Q: Let's take a small designed binder and change it one step at a time. What is it meant to hold?
The target, a parvulin-like PPIase (possibly one domain of it): MADKIKASHILIATADGERSRSQLSAEDAEAKIKELKEELDNGADFGELAKANSDCPSGADGGDLGFFGPNDMVPSFGAAAFKLEKGEASDVVKTSFGFHLILRTG
The starting binder, a 66-residue minibinder: MSETERNAGRLAWKMIGSEDLLEEWTREWIRMQKGREATEAELRRQYAKFKIVWDEAKAAAEAARR

Predicted starting complex, target first:
């Protein structure tokens, strides 16, 4: 039983809310992350997809977030991440920040 | 600050990296911890803690390159 997991993620940020900086509508962001999921399912490297596409600082490191526990992470992301087995990638996950793919690496 | 708070602040930087979104991150995190909406005082205090870790994480990322 692990209190912590290690995961990587890809974020496609959305242009929603008053403070959004993204130019993408929710529809466009969702379409983009679904395209990335298809590429991942076809054998693309998660880390390289993150470097090329992710809207977050962790993208430069292949999306690596390191280890975290269930209380360290915001609920919508955490709930999805903790369901994964090691090596498993999630389906599309929506948070208030945009759309994610999550890969559990440890 | 606690290890959990330190980790949450680091993750905020790594996951979103936009300071405009750090307030929303903090509200969601407090909601999870407390099971209710944050008060303004709680939000301000917790945001300040996360901002310290955020600045550290950003500086570390910058240093790792140069």
């Amino acid at each position: 039983m692990a209190d912590k997991i290690k995961a990587s993620h890809i974020l496609i940020a959305t242009a929603d809310g008053e403070r959004s900086r993204s130019q993408l509508s929710a529809e466009d962001a969702e379409a983009k992350i679904k395209e990335l999921k298809e590429e991942l399912d076809n054998g693309a490297d998660f880390g390289e997809l993150a470097k090329a596409n992710s809207d977050c600082p962790s993208g430069a490191d292949g999306g690596d977030l390191g280890f975290f526990g269930p209380n360290d992470m915001v609920p919508s992301f955490g709930a999805a991440a903790f369901k994964l087995e090691k090596g498993e990638a999630s389906d599309v996950v929506k948070t208030s920040f945009g759309f994610h793919l999550i890969l559990r690496t440890g | 600050m606690s290890e959990t708070e330190r980790n949450a602040g680091r993750l905020a930087w790594k996951m979103i990296g936009s300071e405009d979104l750090l307030e929303e991150w903090t509200r969601e995190w407090i909601r999870m911890q407390k099971g209710r909406e944050a008060t303004e005082a709680e939000l301000r205090r917790q945001y300040a803690k996360f901002k310290i870790v955020w600045d550290e994480a950003k500086a570390a990322a910058e240093a790792a390159r140069r």
How does it sit?

A: PPIases of this family help proteins fold by flipping the peptide bond before proline. The binder lays two helices on the target. In helix 1, Leu11 and Met15 pack on a greasy patch that includes the target's Leu65 and Met73, Asn7 hydrogen-bonds to the target's Asp72, and Arg10 reaches the backbone of the target's Leu65 and Phe67. In helix 2, Trp25 packs on the target's Met73, Val74 and Phe97, while Trp29 and Gln33 hydrogen-bond to the backbone of Asn71. Structures and binding changes alike are a model's calculations, not laboratory measurements.

Q: Start with helix 2, where Glu24 lies against the target's Phe97. Should I expect Glu24→Asp to boost binding?

A: No, the prediction is no real change. Glu24 packs on Phe97, and the shorter Asp24 keeps no steady contact with the target. Since losing that contact costs so little, it was probably worth little. The starting design remains the current lead.

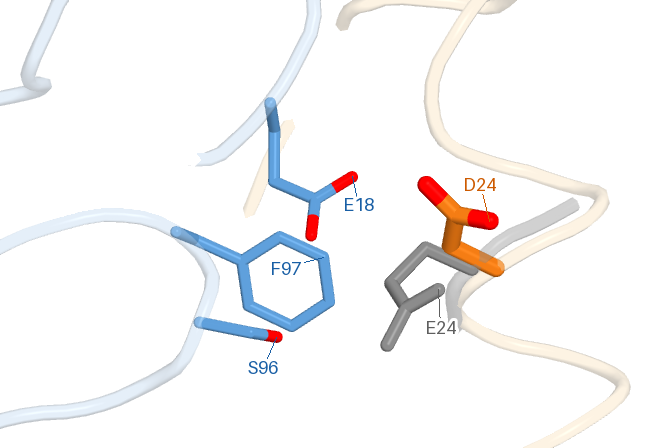
Close-up of Glu24→Asp: the binder's old side chain is gray, the new one orange, and the target's Glu18, Ser96 and Phe97 are blue. These views use one predicted model apiece and draw its polar contacts as dashes; the description keeps to bonds found in a majority of the models.

Q: Near the start of helix 1, Thr4 packs on the target's Asn71 and Asp72. Is the Thr4→Ser variant predicted to bind the target more strongly?

A: No, it appears comparable. Ser4 gives up the packing and instead hydrogen-bonds to Asp72 and to the backbone of Asn71. Both residues are small and carry a hydroxyl, so one kind of contact may simply pay for the other. The current lead is unchanged.

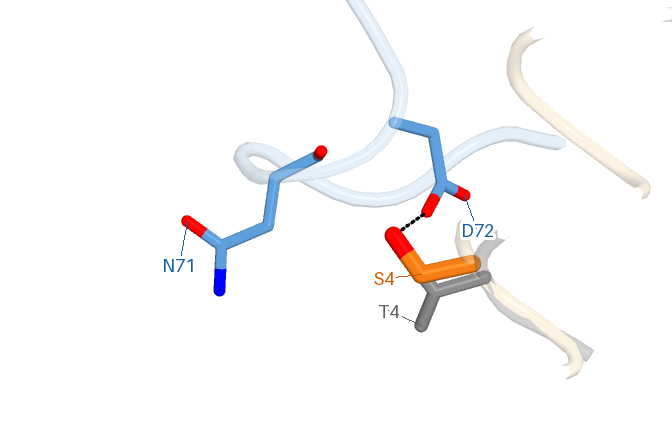
Close-up of Thr4→Ser beside the target's Asn71 and Asp72.

Q: Further along helix 2, Met32 packs on the target's Asn71, Met73 and Pro75. Does Met32→Phe disrupt the binder's association with the target?

A: No, association is predicted to be unaffected. Phe32 still packs on Asn71 and Pro75 but loses Met73. One bulky hydrophobic side chain replaces another, which plausibly explains the near tie. The starting design stays in front.

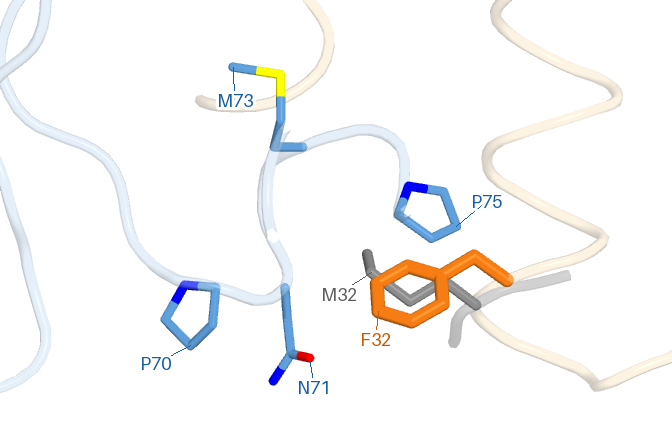
Close-up of Met32→Phe with the target's Pro70, Asn71, Met73 and Pro75.

Q: Now a triple mutant: Ala8→Gly/Glu24→Arg/Met32→Phe. Position 8 is in helix 1, close to the target's Asp72; the other two are in helix 2. Should I expect it to boost binding?

A: Yes, a large boost is predicted. Arg24 keeps the packing on Phe97 and adds hydrogen bonds to the backbone of the target's Asp16 and Ser96. Phe32 packs on Asn71 and Pro75, and Gly8, like Ala8, makes only slight contact with Asp72. Trp29 shifts its hydrogen bond from the backbone of Asn71 to that of Asp72. Arg24's longer reach is a likely contributor, but the three mutations came together, so none can claim the gain. All three carry forward in the new current lead.

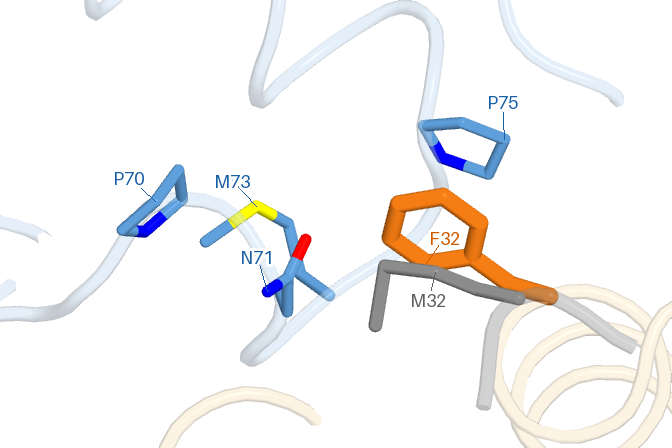
Close-up of Met32→Phe in the triple mutant, with the target's Pro70, Asn71, Met73 and Pro75.

Q: Lys14, in the middle of helix 1, packs on the target's Leu65, and its side chain hydrogen-bonds to the backbone of Asp64. Is the Lys14→Gln variant predicted to bind the target more strongly?

A: Yes, it appears to bind more strongly. Gln14 keeps the packing on Leu65 and the backbone hydrogen bonding with the target's Ser58, but loses the bond to Asp64. The contacts alone would not suggest a gain, so the reason stays open. Gln14 joins the current lead.

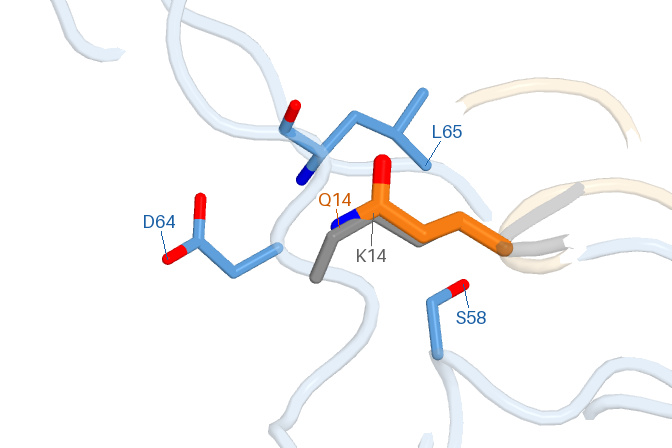
Close-up of Lys14→Gln with the target's Ser58, Asp64 and Leu65.

Q: What about Gln14→Lys/Leu21→Ser/Phe32→Met? Two of these restore starting residues, while Leu21, in helix 2, packs on the target's Phe97. Does this mutant disrupt the binder's association with the target?

A: Yes, association is predicted to be badly disrupted. Lys14 regains its hydrogen bond to the backbone of Asp64, and Ser21 still touches Phe97, but Met32 keeps only Pro75 and the neighboring Trp25 loses Met73. Thinner hydrophobic packing may be part of the cause, though the blame can't be divided among three mutations. The current lead stands.

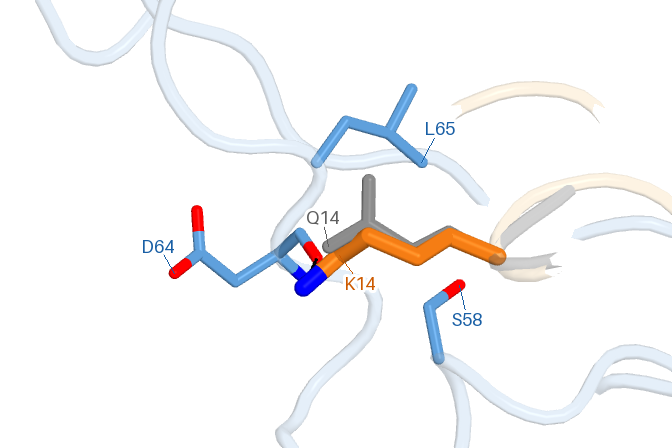
Close-up of Gln14→Lys with the target's Ser58, Asp64 and Leu65.

Q: Take position 21 alone, then. Should I expect Leu21→Lys to boost binding?

A: No, expect no change, according to the model. Lys21 still packs on Phe97, perhaps through the greasy part of its long chain. Elsewhere, the binder's Arg65 gains a salt bridge with the target's Asp61, yet the overall prediction barely moves. Leu21 stays in the current lead.

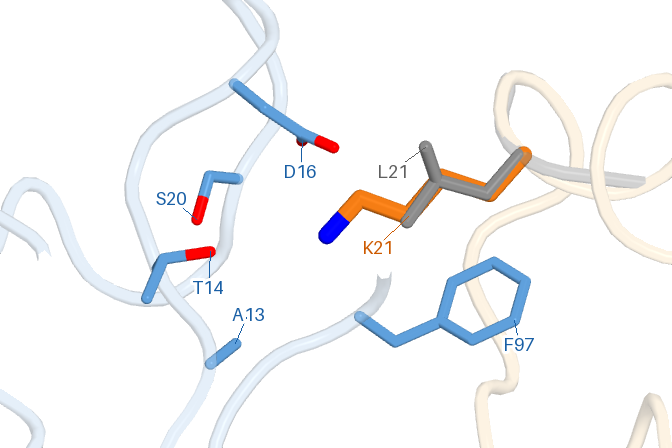
Close-up of Leu21→Lys with the target's Ala13, Thr14, Asp16, Ser20 and Phe97.

Q: Next, Asn7→Asp/Arg10→Ile/Trp29→Phe. In the current lead, Asn7 hydrogen-bonds to Asp72, Arg10 to the backbone of Leu65 and Phe67, and Trp29 to the backbone of Asp72. Is this variant predicted to bind the target more strongly?

A: No, it appears to bind far more weakly. The model no longer settles on a reliable placement, so the new contacts can't be read. One plausible problem is charge: Asp7 would put a negative group near the target's negative Asp72. Ile10 and Phe29 also lack the polar groups they replace, and the three effects can't be separated. The current lead is kept.

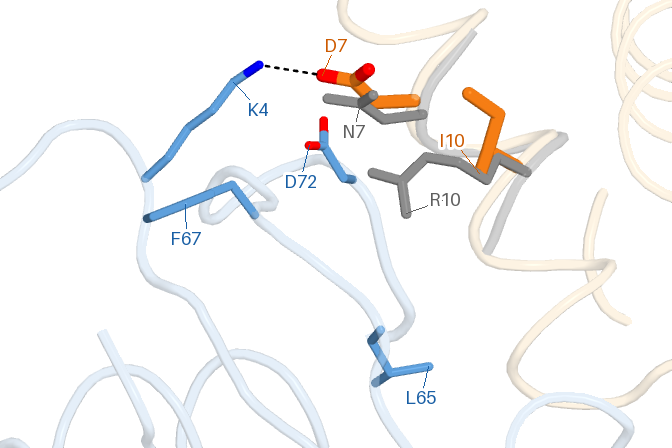
Close-up of Asn7→Asp and Arg10→Ile with the target's Lys4, Leu65, Phe67 and Asp72.

Q: And Gln14→Asn/Met15→Leu/Gln33→Leu? Met15 packs on the target's His9, Leu65, Met73 and Phe77, and Gln33, in helix 2, hydrogen-bonds to the backbone of Asn71. Does this mutant disrupt the binder's association with the target?

A: Yes, severe disruption is predicted. Again there is no dependable placement from which to read new contacts. Leu33 cannot make the side-chain hydrogen bond that Gln33 makes, which may hurt, but the shares of Asn14 and Leu15 are unknown. The current lead holds.

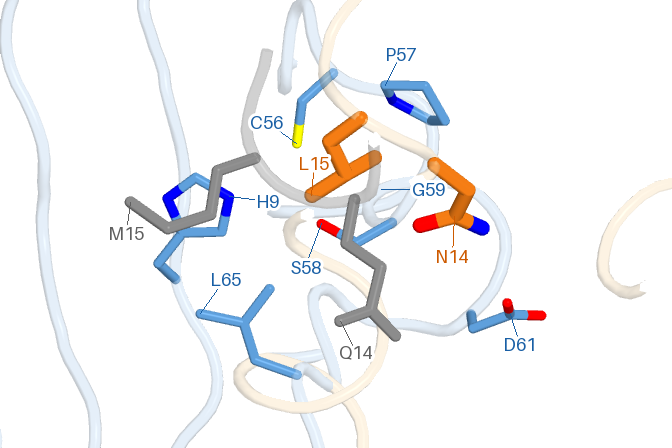
Close-up of Gln14→Asn and Met15→Leu, laid onto the earlier design's pose, with the target's His9, Cys56, Pro57, Ser58, Gly59, Asp61 and Leu65.

Q: Arg65 sits near the end of helix 3, lightly touching the target's Pro57, Ala60 and Asp61. Should I expect Arg65→Tyr to boost binding?

A: No, expect a steep decline, by the model's estimate. Tyr65 actually packs more firmly on Ala60. What disappears is a positive charge near the negative Asp61, a plausible cost, though such light contacts don't account for a fall this large. Arg65 stays.

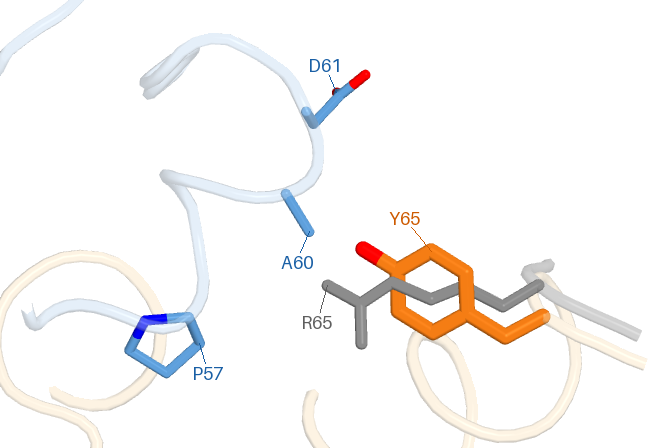
Close-up of Arg65→Tyr with the target's Pro57, Ala60 and Asp61.

Q: Consider Glu3→Met/Arg10→Val/Phe32→Leu. Glu3, in helix 1, forms a salt bridge with the target's Lys4. Is this variant predicted to bind the target more strongly?

A: No, it appears to bind much more weakly. Met3 and Val10 have no steady contact with the target, so the salt bridge and Arg10's hydrogen bonds both vanish. Leu32 still packs on Asn71 and Pro75. Losing those polar and charged links is the likeliest reason, though no single mutation is isolated. The current lead is unchanged.

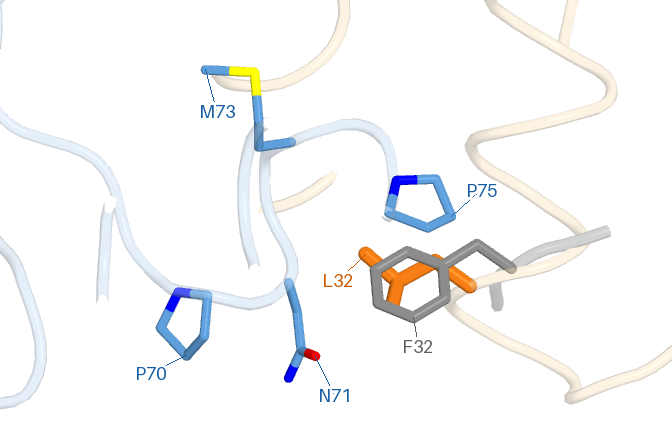
Close-up of Phe32→Leu with the target's Pro70, Asn71, Met73 and Pro75.

Q: Back to position 24. In the current lead, Arg24 forms a salt bridge with Asp16, hydrogen-bonds to the backbone of Ser96 and packs on Phe97. Does Arg24→Tyr disrupt the binder's association with the target?

A: Yes, association is predicted to be strongly disrupted. Tyr24 packs on Ser96 and Phe97 and hydrogen-bonds to Ser96, but being uncharged it can't form the salt bridge with Asp16. Nearby, Glu28 also loses its contacts with Val74 and Ser96. The missing positive charge is the likely main cost. Arg24 remains.

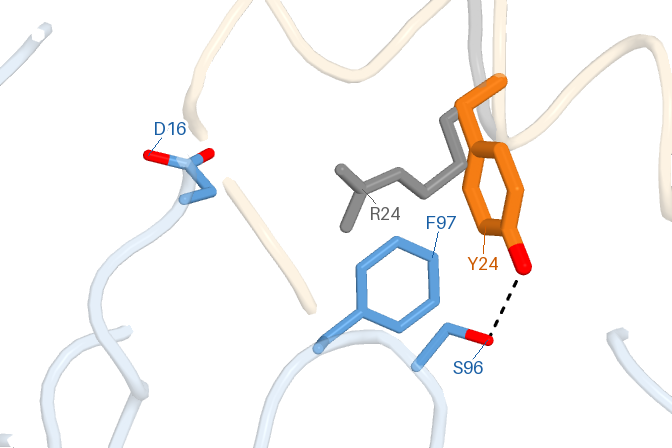
Close-up of Arg24→Tyr with the target's Asp16, Ser96 and Phe97.

Q: Should I expect Phe32→Met, on its own this time, to boost binding?

A: No, expect a decline, the model says. Met32 packs on the same Asn71 and Pro75, so the contacts don't explain the loss. Perhaps the aromatic ring suits this spot better, although Met and Phe were near equals in the starting design. Phe32 is retained.

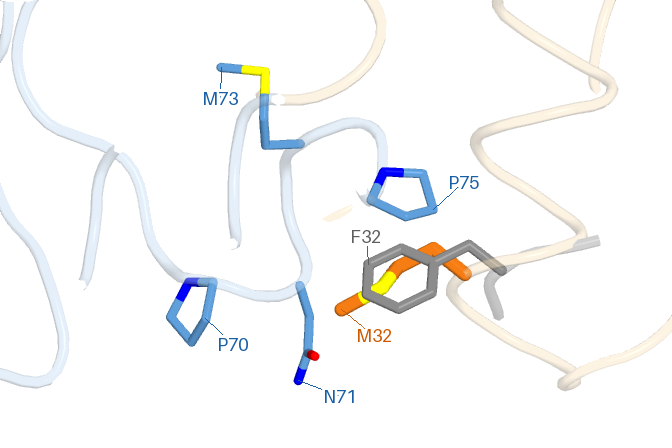
Close-up of Phe32→Met with the target's Pro70, Asn71, Met73 and Pro75.

Q: Then Gly8→Tyr/Glu28→Leu/Phe32→Gln. Glu28, in helix 2, packs on Val74 and hydrogen-bonds to Ser96. Is this variant predicted to bind the target more strongly?

A: No, it appears to bind far more weakly, and the model can't place it reliably. Leu28 cannot replace Glu28's side-chain hydrogen bond, one possible cost among three tangled changes. The current lead survives.

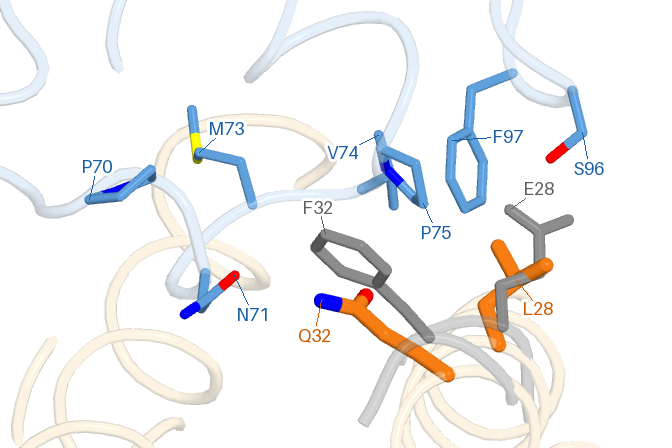
Close-up of Glu28→Leu and Phe32→Gln with the target's Pro70, Asn71, Met73, Val74, Pro75, Ser96 and Phe97.

Q: Does Phe32→Gln alone disrupt the binder's association with the target?

A: Yes, some disruption is predicted. Gln32 hydrogen-bonds to Asn71 and still packs on Pro75, but it swaps a greasy ring for a polar chain. The new bond apparently doesn't repay the lost hydrophobic packing. Phe32 stays in the current lead.

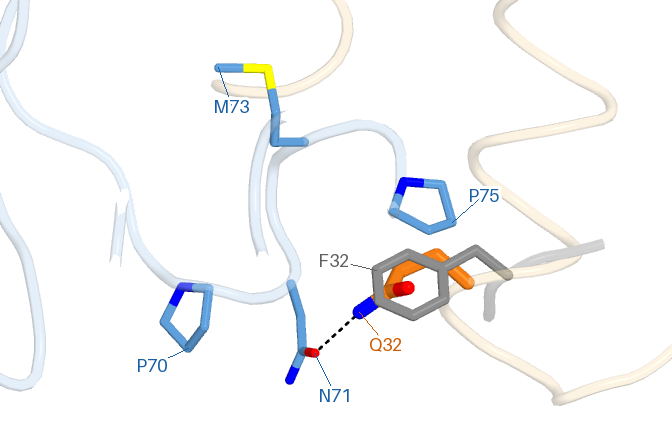
Close-up of Phe32→Gln with the target's Pro70, Asn71, Met73 and Pro75.

Q: And Leu21→Ala/Phe32→Tyr/Arg65→Thr? Should I expect this mutant to boost binding?

A: No, expect a sharp decline, on the model's reckoning. Ala21 still packs on Phe97 and Tyr32 on Asn71 and Pro75, but Thr65 has no steady contact. Arg24 also loses its hydrogen bond to the backbone of Ser96, and Glu28 its packing on Val74. Removing Arg65's positive charge may matter here, but the mutations aren't separated. The current lead is not replaced.

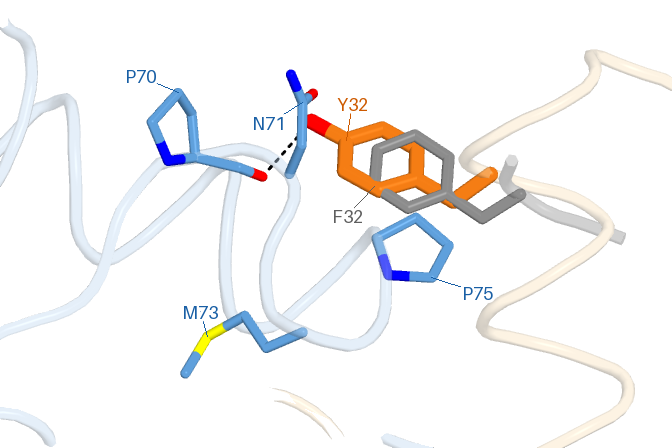
Close-up of Phe32→Tyr with the target's Pro70, Asn71, Met73 and Pro75.

Q: So which design finishes in front?

A: The one carrying Ala8→Gly/Lys14→Gln/Glu24→Arg/Met32→Phe, predicted to bind far more strongly than the starting design.
The final sequence: MSETERNGGRLAWQMIGSEDLLERWTREWIRFQKGREATEAELRRQYAKFKIVWDEAKAAAEAARR

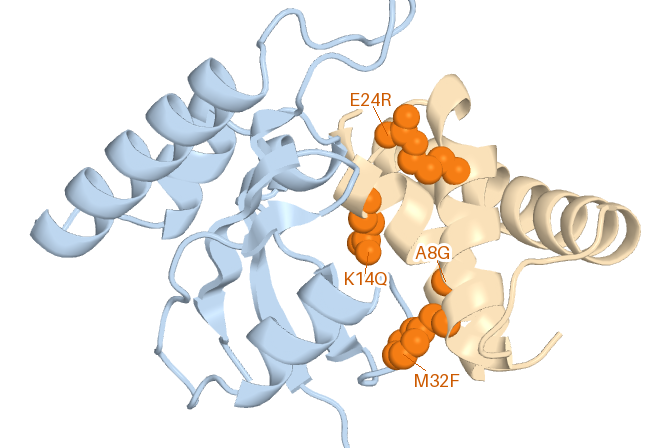
The whole final complex, target in pale blue and binder in pale orange, with the side chains that differ from the start shown as orange spheres.

Q: What does this target want from a binder?

A: The predictions favor a long, positive side chain at 24, where Arg meets Asp16, Ser96 and Phe97; Tyr there is costly. They favor Phe at 32, against Asn71 and Pro75: Met and Gln each do worse alone in the improved design, while Leu and Tyr appear only in mixed mutants that fell. Gln beats Lys at 14, for reasons the contacts don't show.

Arg65 is worth keeping near Asp61, since Tyr alone does badly. Position 21 tolerates Leu or Lys against Phe97, and position 4 tolerates Thr or Ser.

Other advice is less certain. Glu3 facing Lys4, Asn7 facing Asp72, and Arg10, Trp29 and Gln33 reaching the target's backbone look worth preserving, because every mutant that altered them fell, but always with several changes at once. Leu11, Trp13, Ile16 and Trp25 supply hydrophobic packing and were never varied. Above all, avoid trading charged or hydrogen-bonding side chains for greasy ones where the target offers charge or exposed backbone.